# Fitting a nanobody to the strands of a DUF2642 protein

The site on this DUF2642 domain-containing protein from Dyadobacter poses a mixed chemical problem. Its strands and a neighbouring loop and helix present hydrophobic side chains interspersed with hydroxyls, amides, charges of both signs and open backbone groups. A binder has to cover the greasy parts while giving each polar group it buries a partner to replace the lost water. Here the binder is a 125-residue nanobody.

Target sequence: MSKRLVRISSTQLSAQLQSLVKQEITAVLNNGKTYFGTLASFNENSLVIEDTRSHPHTLVISELYEVVYDANSALNINS

Starting nanobody: QVQLQESGGGLVQAGGSLRLSCAASGRTDSVYFMGWFRQAPGKEREFVATIDLILDETYYTDSVKGRFTISRDNAKNTVYLQMNSLKPDDTAVYYCAAARGGGGGPLTESEADYWGQGTQVTVSS

The predicted pose of the binder on its target:
Amino acid sequence: MSKRLVRISSTQLSAQLQSLVKQEITAVLNNGKTYFGTLASFNENSLVIEDTRSHPHTLVISELYEVVYDANSALNINS
Amino acid sequence: QVQLQESGGGLVQAGGSLRLSCAASGRTDSVYFMGWFRQAPGKEREFVATIDLILDETYYTDSVKGRFTISRDNAKNTVYLQMNSLKPDDTAVYYCAAARGGGGGPLTESEADYWGQGTQVTVSS
Repeated sequence: MSKRLVRISSTQLSAQLQSLVKQEITAVLNNGKTYFGTLASFNENSLVIEDTRSHPHTLVISELYEVVYDANSALNINS
Repeated sequence: QVQLQESGGGLVQAGGSLRLSCAASGRTDSVYFMGWFRQAPGKEREFVATIDLILDETYYTDSVKGRFTISRDNAKNTVYLQMNSLKPDDTAVYYCAAARGGGGGPLTESEADYWGQGTQVTVSS
């Protein structure tokens, strides 16, 4: 199995968030902290990631360094 | 899975008010959006209102702004649609919808994961 990681910088993120809804992503914050889970919602300023225990976390988009997702895995997340 | 049950529909005179309820049951902890759609006879189903249950944002179609208010209970298992100043054009079957995700605006039909059976609202002149 191979991964096809796609990295989206914080400056390009807002244009791509709609396509990532309900997909697994990793959010990397400017301070180095990371969150892995499913993108549940977003607005202009924030996004919500649901972790593997089904707990939502609200992250401020201006504090993000990048979002990473596996393009191969994204094809199978929506069930 | 999630089941949605609408209630509160009925017949009301123009200018009147109704309050619709939608109760969610089952595995509701990953439902992050709930909303209302409606379908008038001979027309396609249209978006009415959505609430993002985490970010607390609401969205309305233009024809209902200022007249309809979407809200939720403290347990976040039930949403309401308060419909004031009703017009004959509001006559439709109103459907509750719920989603595990969405964003950037009103919930779309394709984003909705669960649907109720609908409740009839009839506004007479």

All structures are predicted, and each verdict on binding is computed from their interfaces rather than measured. Numbering runs sequentially along each chain and follows no antibody scheme.

In the starting model, CDR1 lies against target Ala40, Ser41, Glu50 and Pro56. CDR2 covers the target from Ser41 to Asn43, along with Val48 and Pro56. CDR3, which contains a run of five glycines, meets target Gln18, Lys22, Ala40 and Phe42. Each mutant is made from the working design, meaning the best so far, and is compared with it.

## 1. G102T

Replacing Gly102 of CDR3 with threonine is predicted to be severely damaging. The glycine makes a main-chain hydrogen bond with the backbone of target Ala40, whereas the mutant cannot be placed on the target with confidence. Such pairing brings two chains very close, and a branched side chain may either lack room or disfavour the bend that glycine allows. The starting sequence remains the working design.

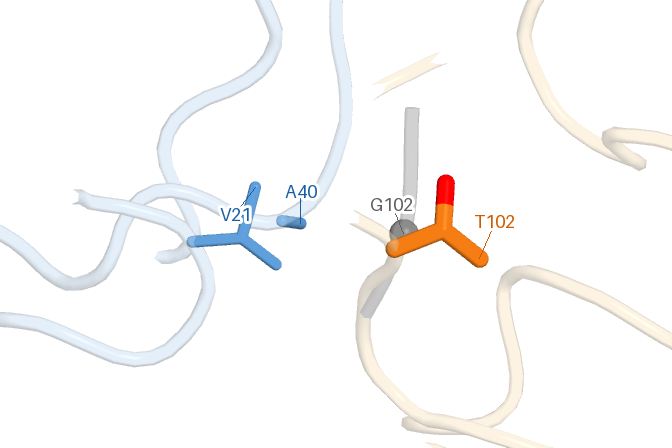
G102T beside target Val21 and Ala40, with the old residue in gray, the new one in orange and the target's residues in blue. Here and below, any dashes link polar atoms that lie close in one sampled model; the discussion ignores those that don't recur across predictions.

## 2. D113Y

The D113Y edit, further along CDR3, is expected to reduce affinity sharply. Binder Asp113 forms a salt bridge with target Lys22, and with tyrosine there the model finds no reliable binding mode. The edit removes the charge and adds a large ring at once, so this mutant alone cannot say which matters. Asp113 stays.

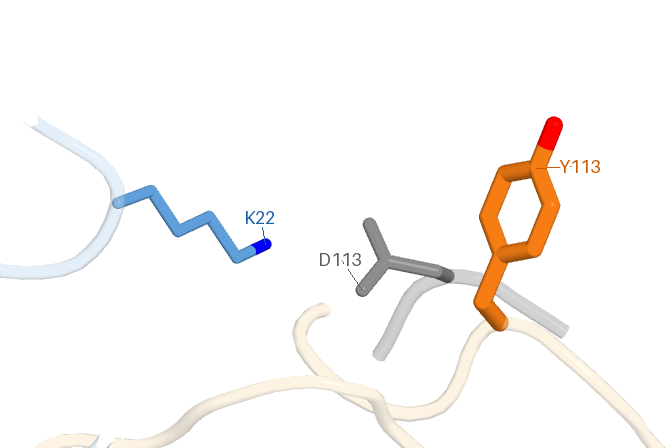
The D113Y edit shown with target Lys22.

## 3. D113E

Glutamate at binder position 113 is also predicted to be highly damaging. In principle it could inherit the salt bridge to target Lys22, yet no convincing complex emerges. Negative charge is evidently not sufficient. The extra methylene may put the carboxylate in an awkward place, although there are no dependable new contacts to confirm this. The edit is dropped.

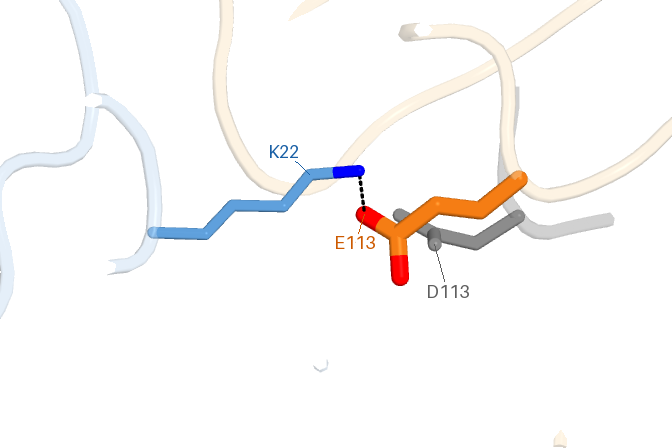
Close-up of D113E and target Lys22.

## 4. G104K

Putting lysine in place of Gly104 in CDR3 is expected to enhance affinity greatly. The glycine pairs with the backbone of target Phe42. Lysine gives up that bond, rests against Phe42 instead, and makes a backbone hydrogen bond to target Gln18 in the helix.

Lysine's long aliphatic stem is well suited to lying on a hydrophobic residue while its charged tip stays hydrated, and that added packing plausibly contributes to the gain. There is one possible cost, as binder Glu57 now sits near the similarly charged target Glu44. G104K is carried forward into the working design.

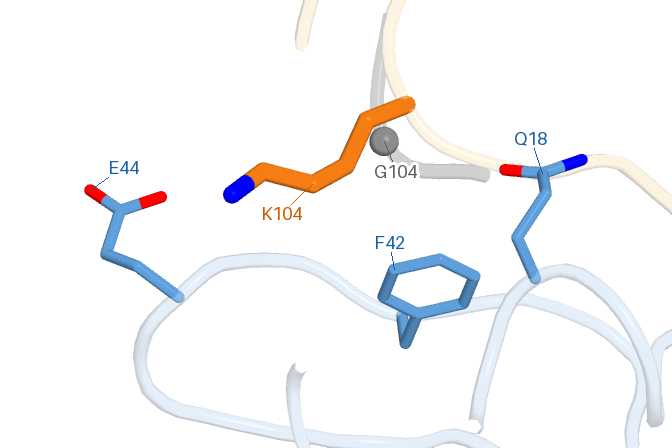
G104K among target Gln18, Phe42 and Glu44.

## 5. G102V

On the Lys104 background, G102V is predicted to be strongly damaging. Where binder Gly102 bonds to the main chain of target Ala40, valine leaves the docking uncertain. Valine has roughly threonine's shape without the hydroxyl, so their shared result points to bulk or backbone restriction more than to polarity. The working design keeps its glycine.

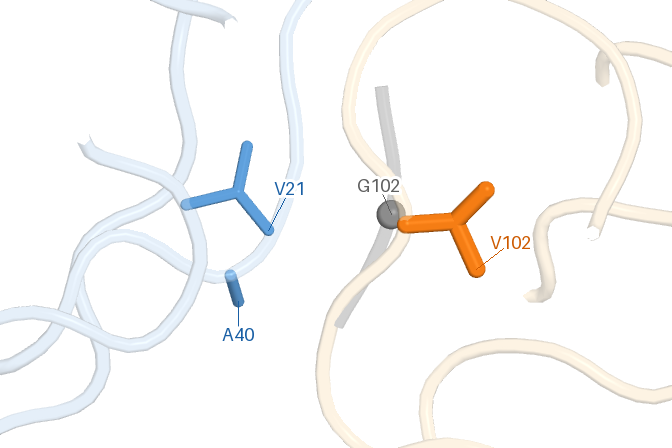
The G102V edit next to target Val21 and Ala40.

## 6. G102Y

Tyrosine at the same binder position is expected to reduce affinity by a wide margin. Again the backbone pairing with target Ala40 gives way to a complex too uncertain to interpret. Tyrosine is not branched at its beta carbon, so branching cannot be the whole explanation. The simplest reading of all three substitutions is that this spot needs glycine's small size or conformational freedom, and Gly102 is retained.

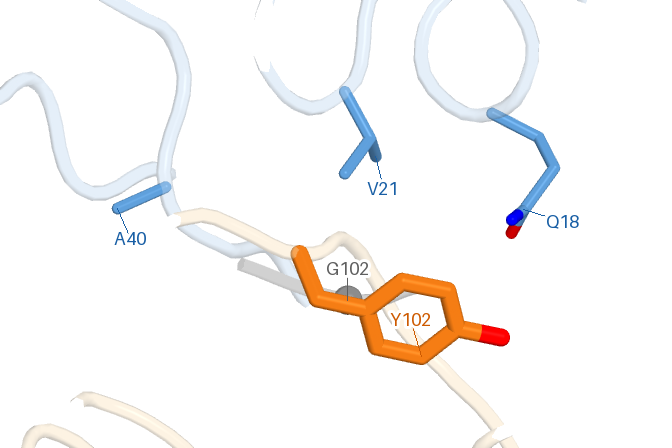
G102Y laid onto the working design's pose, with target Gln18, Val21 and Ala40.

## 7. L55M

In CDR2, the L55M edit is predicted to be very damaging. Binder Leu55 nestles against target Phe42, Asn43 and Val48. Methionine keeps these neighbours and reaches on to target Ser46 and Leu47, while the close approach of binder Glu57 to target Glu44 disappears.

Both changes look favourable, so the contacts do not explain the result. Perhaps the more flexible methionine costs more to hold in place than compact leucine. Touching more of the target does not guarantee better predicted binding, and Leu55 stays.

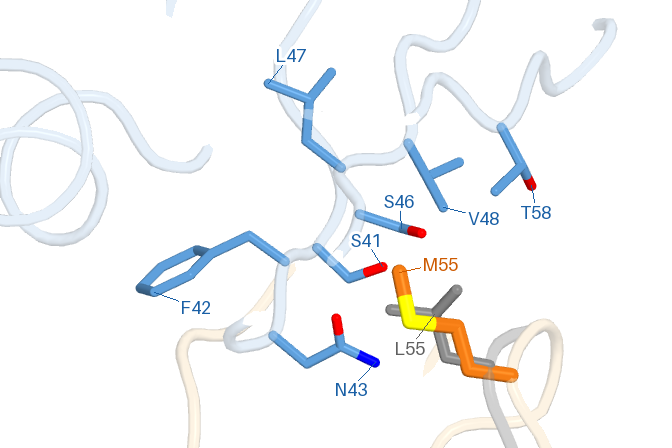
L55M surrounded by target Ser41, Phe42, Asn43, Ser46, Leu47, Val48 and Thr58.

## 8. D52Y

Exchanging Asp52 of CDR2 for tyrosine is expected to reduce affinity severely. The aspartate hydrogen-bonds to target Ser41, and the mutant has no well-defined position on the target. Tyrosine can form hydrogen bonds too, but its hydroxyl lies at the far end of a rigid ring, which probably overshoots the serine or crowds its surroundings. The working design is unchanged.

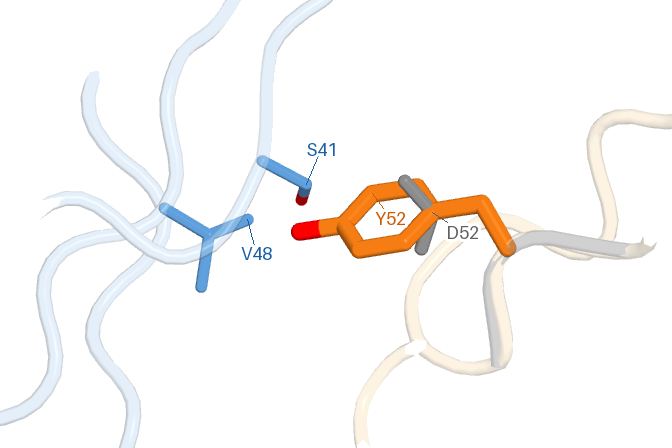
D52Y superimposed on the working design's pose, beside target Ser41 and Val48.

## 9. Y32W

The CDR1 mutant Y32W is predicted to be heavily damaging. Binder Tyr32 combines packing against target Ala40, Glu50 and Pro56 with a hydrogen bond to Glu50. With tryptophan, no trustworthy arrangement of the complex is found. The indole is larger and has no hydroxyl, so it likely cannot fit the same space and still satisfy the carboxylate. Tyr32 is kept.

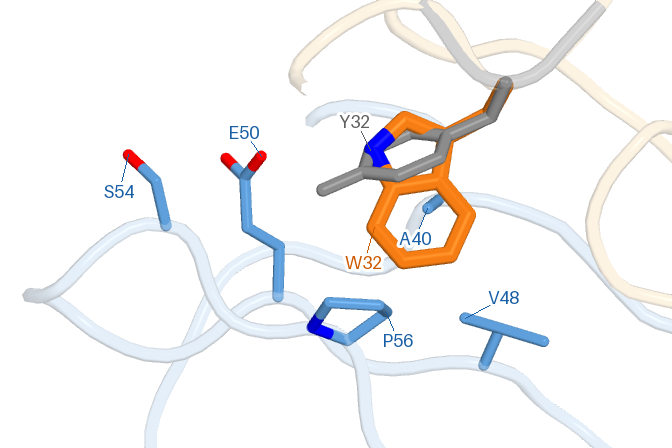
Y32W laid onto the working design's pose, with target Ala40, Val48, Glu50, Ser54 and Pro56.

## 10. G103A

Adding a methyl group to CDR3 through G103A is expected to reduce affinity drastically. Binder Gly103 only grazes target Gln18, Val21 and Phe42, yet the alanine mutant fails to settle into a credible complex. Those faint contacts hardly account for so large an effect. Because the glycine lies between binder Gly102 and Lys104, it may permit the backbone shape that lets both neighbours reach the target. It remains in place.

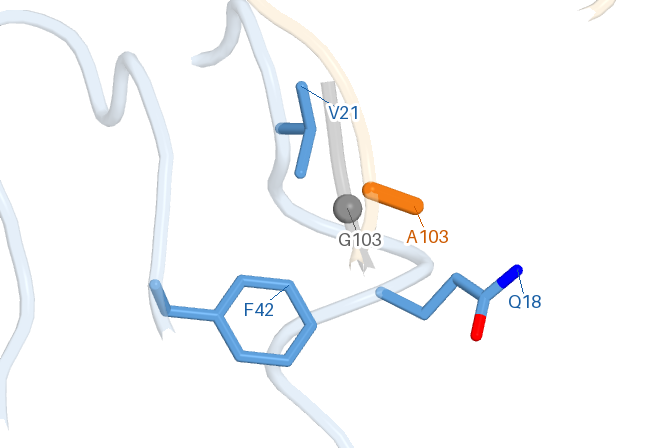
The G103A edit near target Gln18, Val21 and Phe42.

## 11. D113A

Trimming binder Asp113 to alanine is predicted to be severely damaging. Alanine cannot form the salt bridge with target Lys22, and the nanobody's placement becomes unreliable. Added size could explain the tyrosine and glutamate results, but it cannot explain this one, which suggests that the carboxylate itself matters. The edit is not adopted.

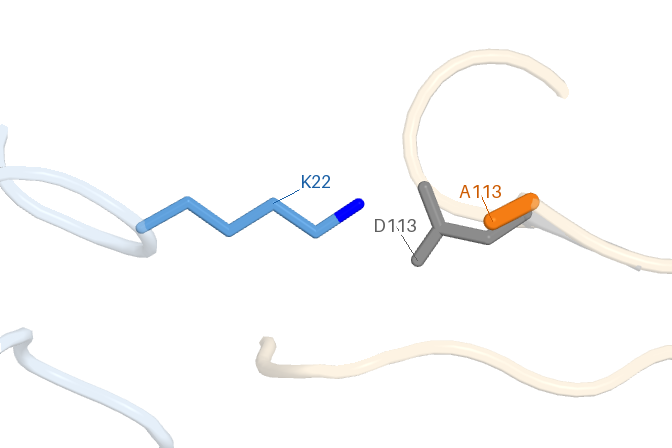
D113A overlaid on the working design's pose, with target Lys22.

## 12. R100I

Isoleucine in place of Arg100 in CDR3 is expected to reduce affinity steeply. The arginine makes only glancing contact with target Lys22 and Ala40, but without it the model offers no dependable docking. Direct contacts leave this unexplained. Arg100 immediately precedes the glycine run and may help organise the loop in a way that a branched hydrophobic residue cannot. The working design retains it.

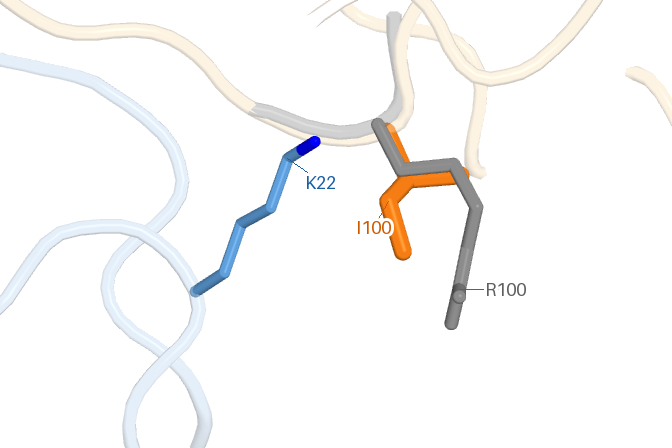
Close-up of R100I with target Lys22.

## 13. D52E

Lengthening binder Asp52 to glutamate is predicted to be advantageous. The hydrogen bond to target Ser41 persists, and the longer side chain now also lies against that serine. The extra methylene seems to improve the fit while preserving the carboxylate, without the rigid bulk of tyrosine.

The same substitution is predicted to be highly damaging at binder position 113, so how conservative an edit is depends on where it sits. D52E joins G104K in the working design.

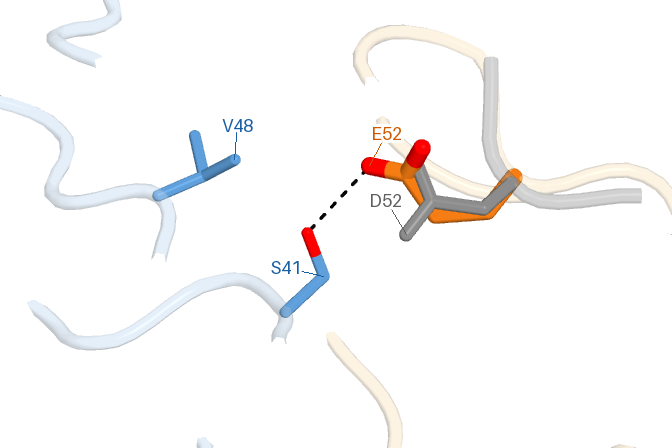
D52E alongside target Ser41 and Val48.

## 14. D113N

The D113N mutant is expected to reduce affinity greatly. The salt bridge to target Lys22 dwindles to a marginal contact, and over in CDR2, binder Ile54 loses its packing against target Pro56. Asparagine is nearly the size and shape of aspartate but neutral, which makes this the cleanest evidence that the charge counts. Taken with the glutamate result, it suggests a need for both negative charge and short reach. Asp113 stays.

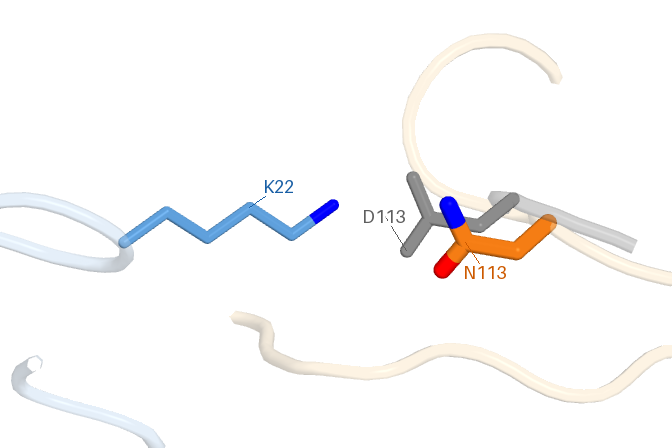
The D113N edit beside target Lys22.

## 15. E57G

Removing the side chain of Glu57 in CDR2 with E57G is predicted to be damaging. The glutamate leans on target Asn43 and hydrogen-bonds to it, whereas glycine makes no consistent contact. The effects also spread: binder Glu52 loses its bond and packing with target Ser41, and binder Lys104 loses its bond to target Gln18, although binder Leu55 gains contact with Ser41.

Glu57 therefore appears to help seat the wider interface, which would outweigh any repulsion from target Glu44. It remains in the working design.

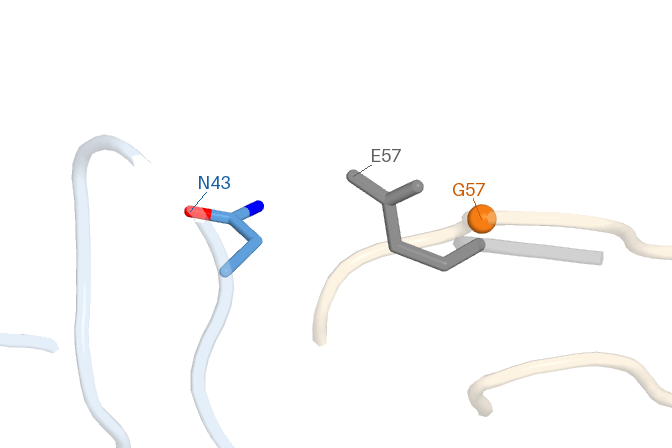
E57G shown with target Asn43.

## 16. E111D

Shortening Glu111 of CDR3 to aspartate is predicted to be tolerated, with essentially no change in affinity. Both residues make a backbone hydrogen bond to target Lys22. The bond from Glu111 to target Gln18 seen in the starting model is already absent from the working design, so the shorter acid may have little to lose. With no clear gain, the edit is not carried forward.

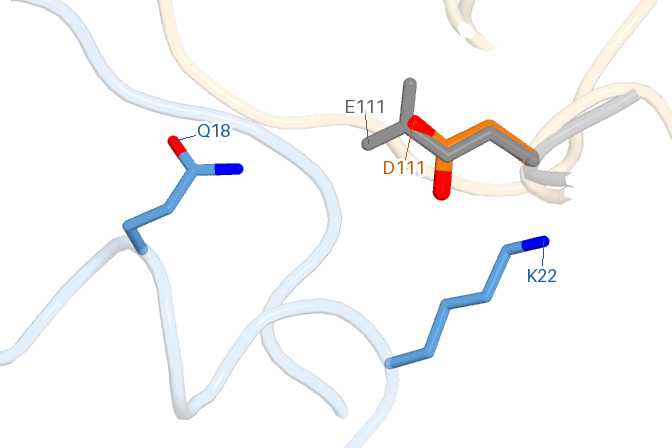
E111D with target Gln18 and Lys22.

## The resulting design and what the target wants

The best design overall carries G104K and D52E, and is predicted to bind far better than the starting nanobody.

Final sequence: QVQLQESGGGLVQAGGSLRLSCAASGRTDSVYFMGWFRQAPGKEREFVATIELILDETYYTDSVKGRFTISRDNAKNTVYLQMNSLKPDDTAVYYCAAARGGGKGPLTESEADYWGQGTQVTVSS

Its interface is modelled with confidence. In this model binder Lys104 also forms a salt bridge with target Glu44, so both its stem and its charged tip find a use.

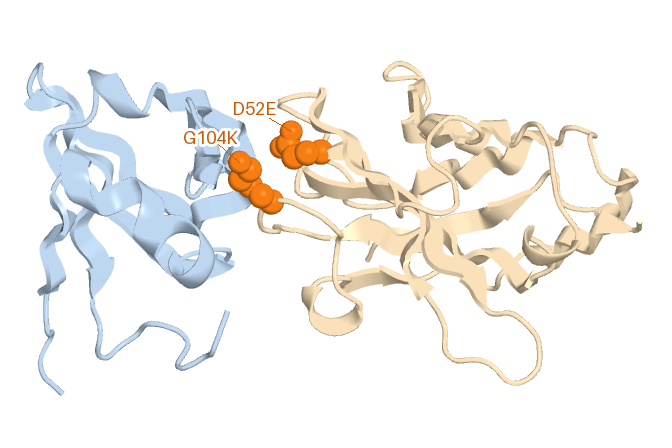
The whole final complex, with the target in pale blue, the binder in pale orange and the changed side chains, Glu52 and Lys104, as orange spheres.

In CDR3, the predictions favor glycine at binder position 102, where the main chain pairs with target Ala40, and also at 103. At 104 they favor lysine, whose long, positively charged side chain lies on target Phe42 and reaches Glu44. Position 113 is best served by the short acid aspartate opposite target Lys22, while 111 accepts either acid. Binder Arg100 is worth keeping despite its slight contact.

In CDR1 and CDR2, they favor tyrosine at 32, which offers packing and a hydrogen bond to target Glu50, and leucine at 55 against target Phe42 and Val48. Glutamates at 52 and 57 supply partners for target Ser41 and Asn43 respectively.

The predictions argue against side chains at binder positions 102 and 103, against neutralising or lengthening Asp113, and against stripping Glu57. They also disfavor tyrosine at 52, isoleucine at 100, and the seemingly mild swaps to tryptophan at 32 and methionine at 55. On this surface, added length is favored where a flexible side chain can both pack against the target and bring its charged end to a polar partner.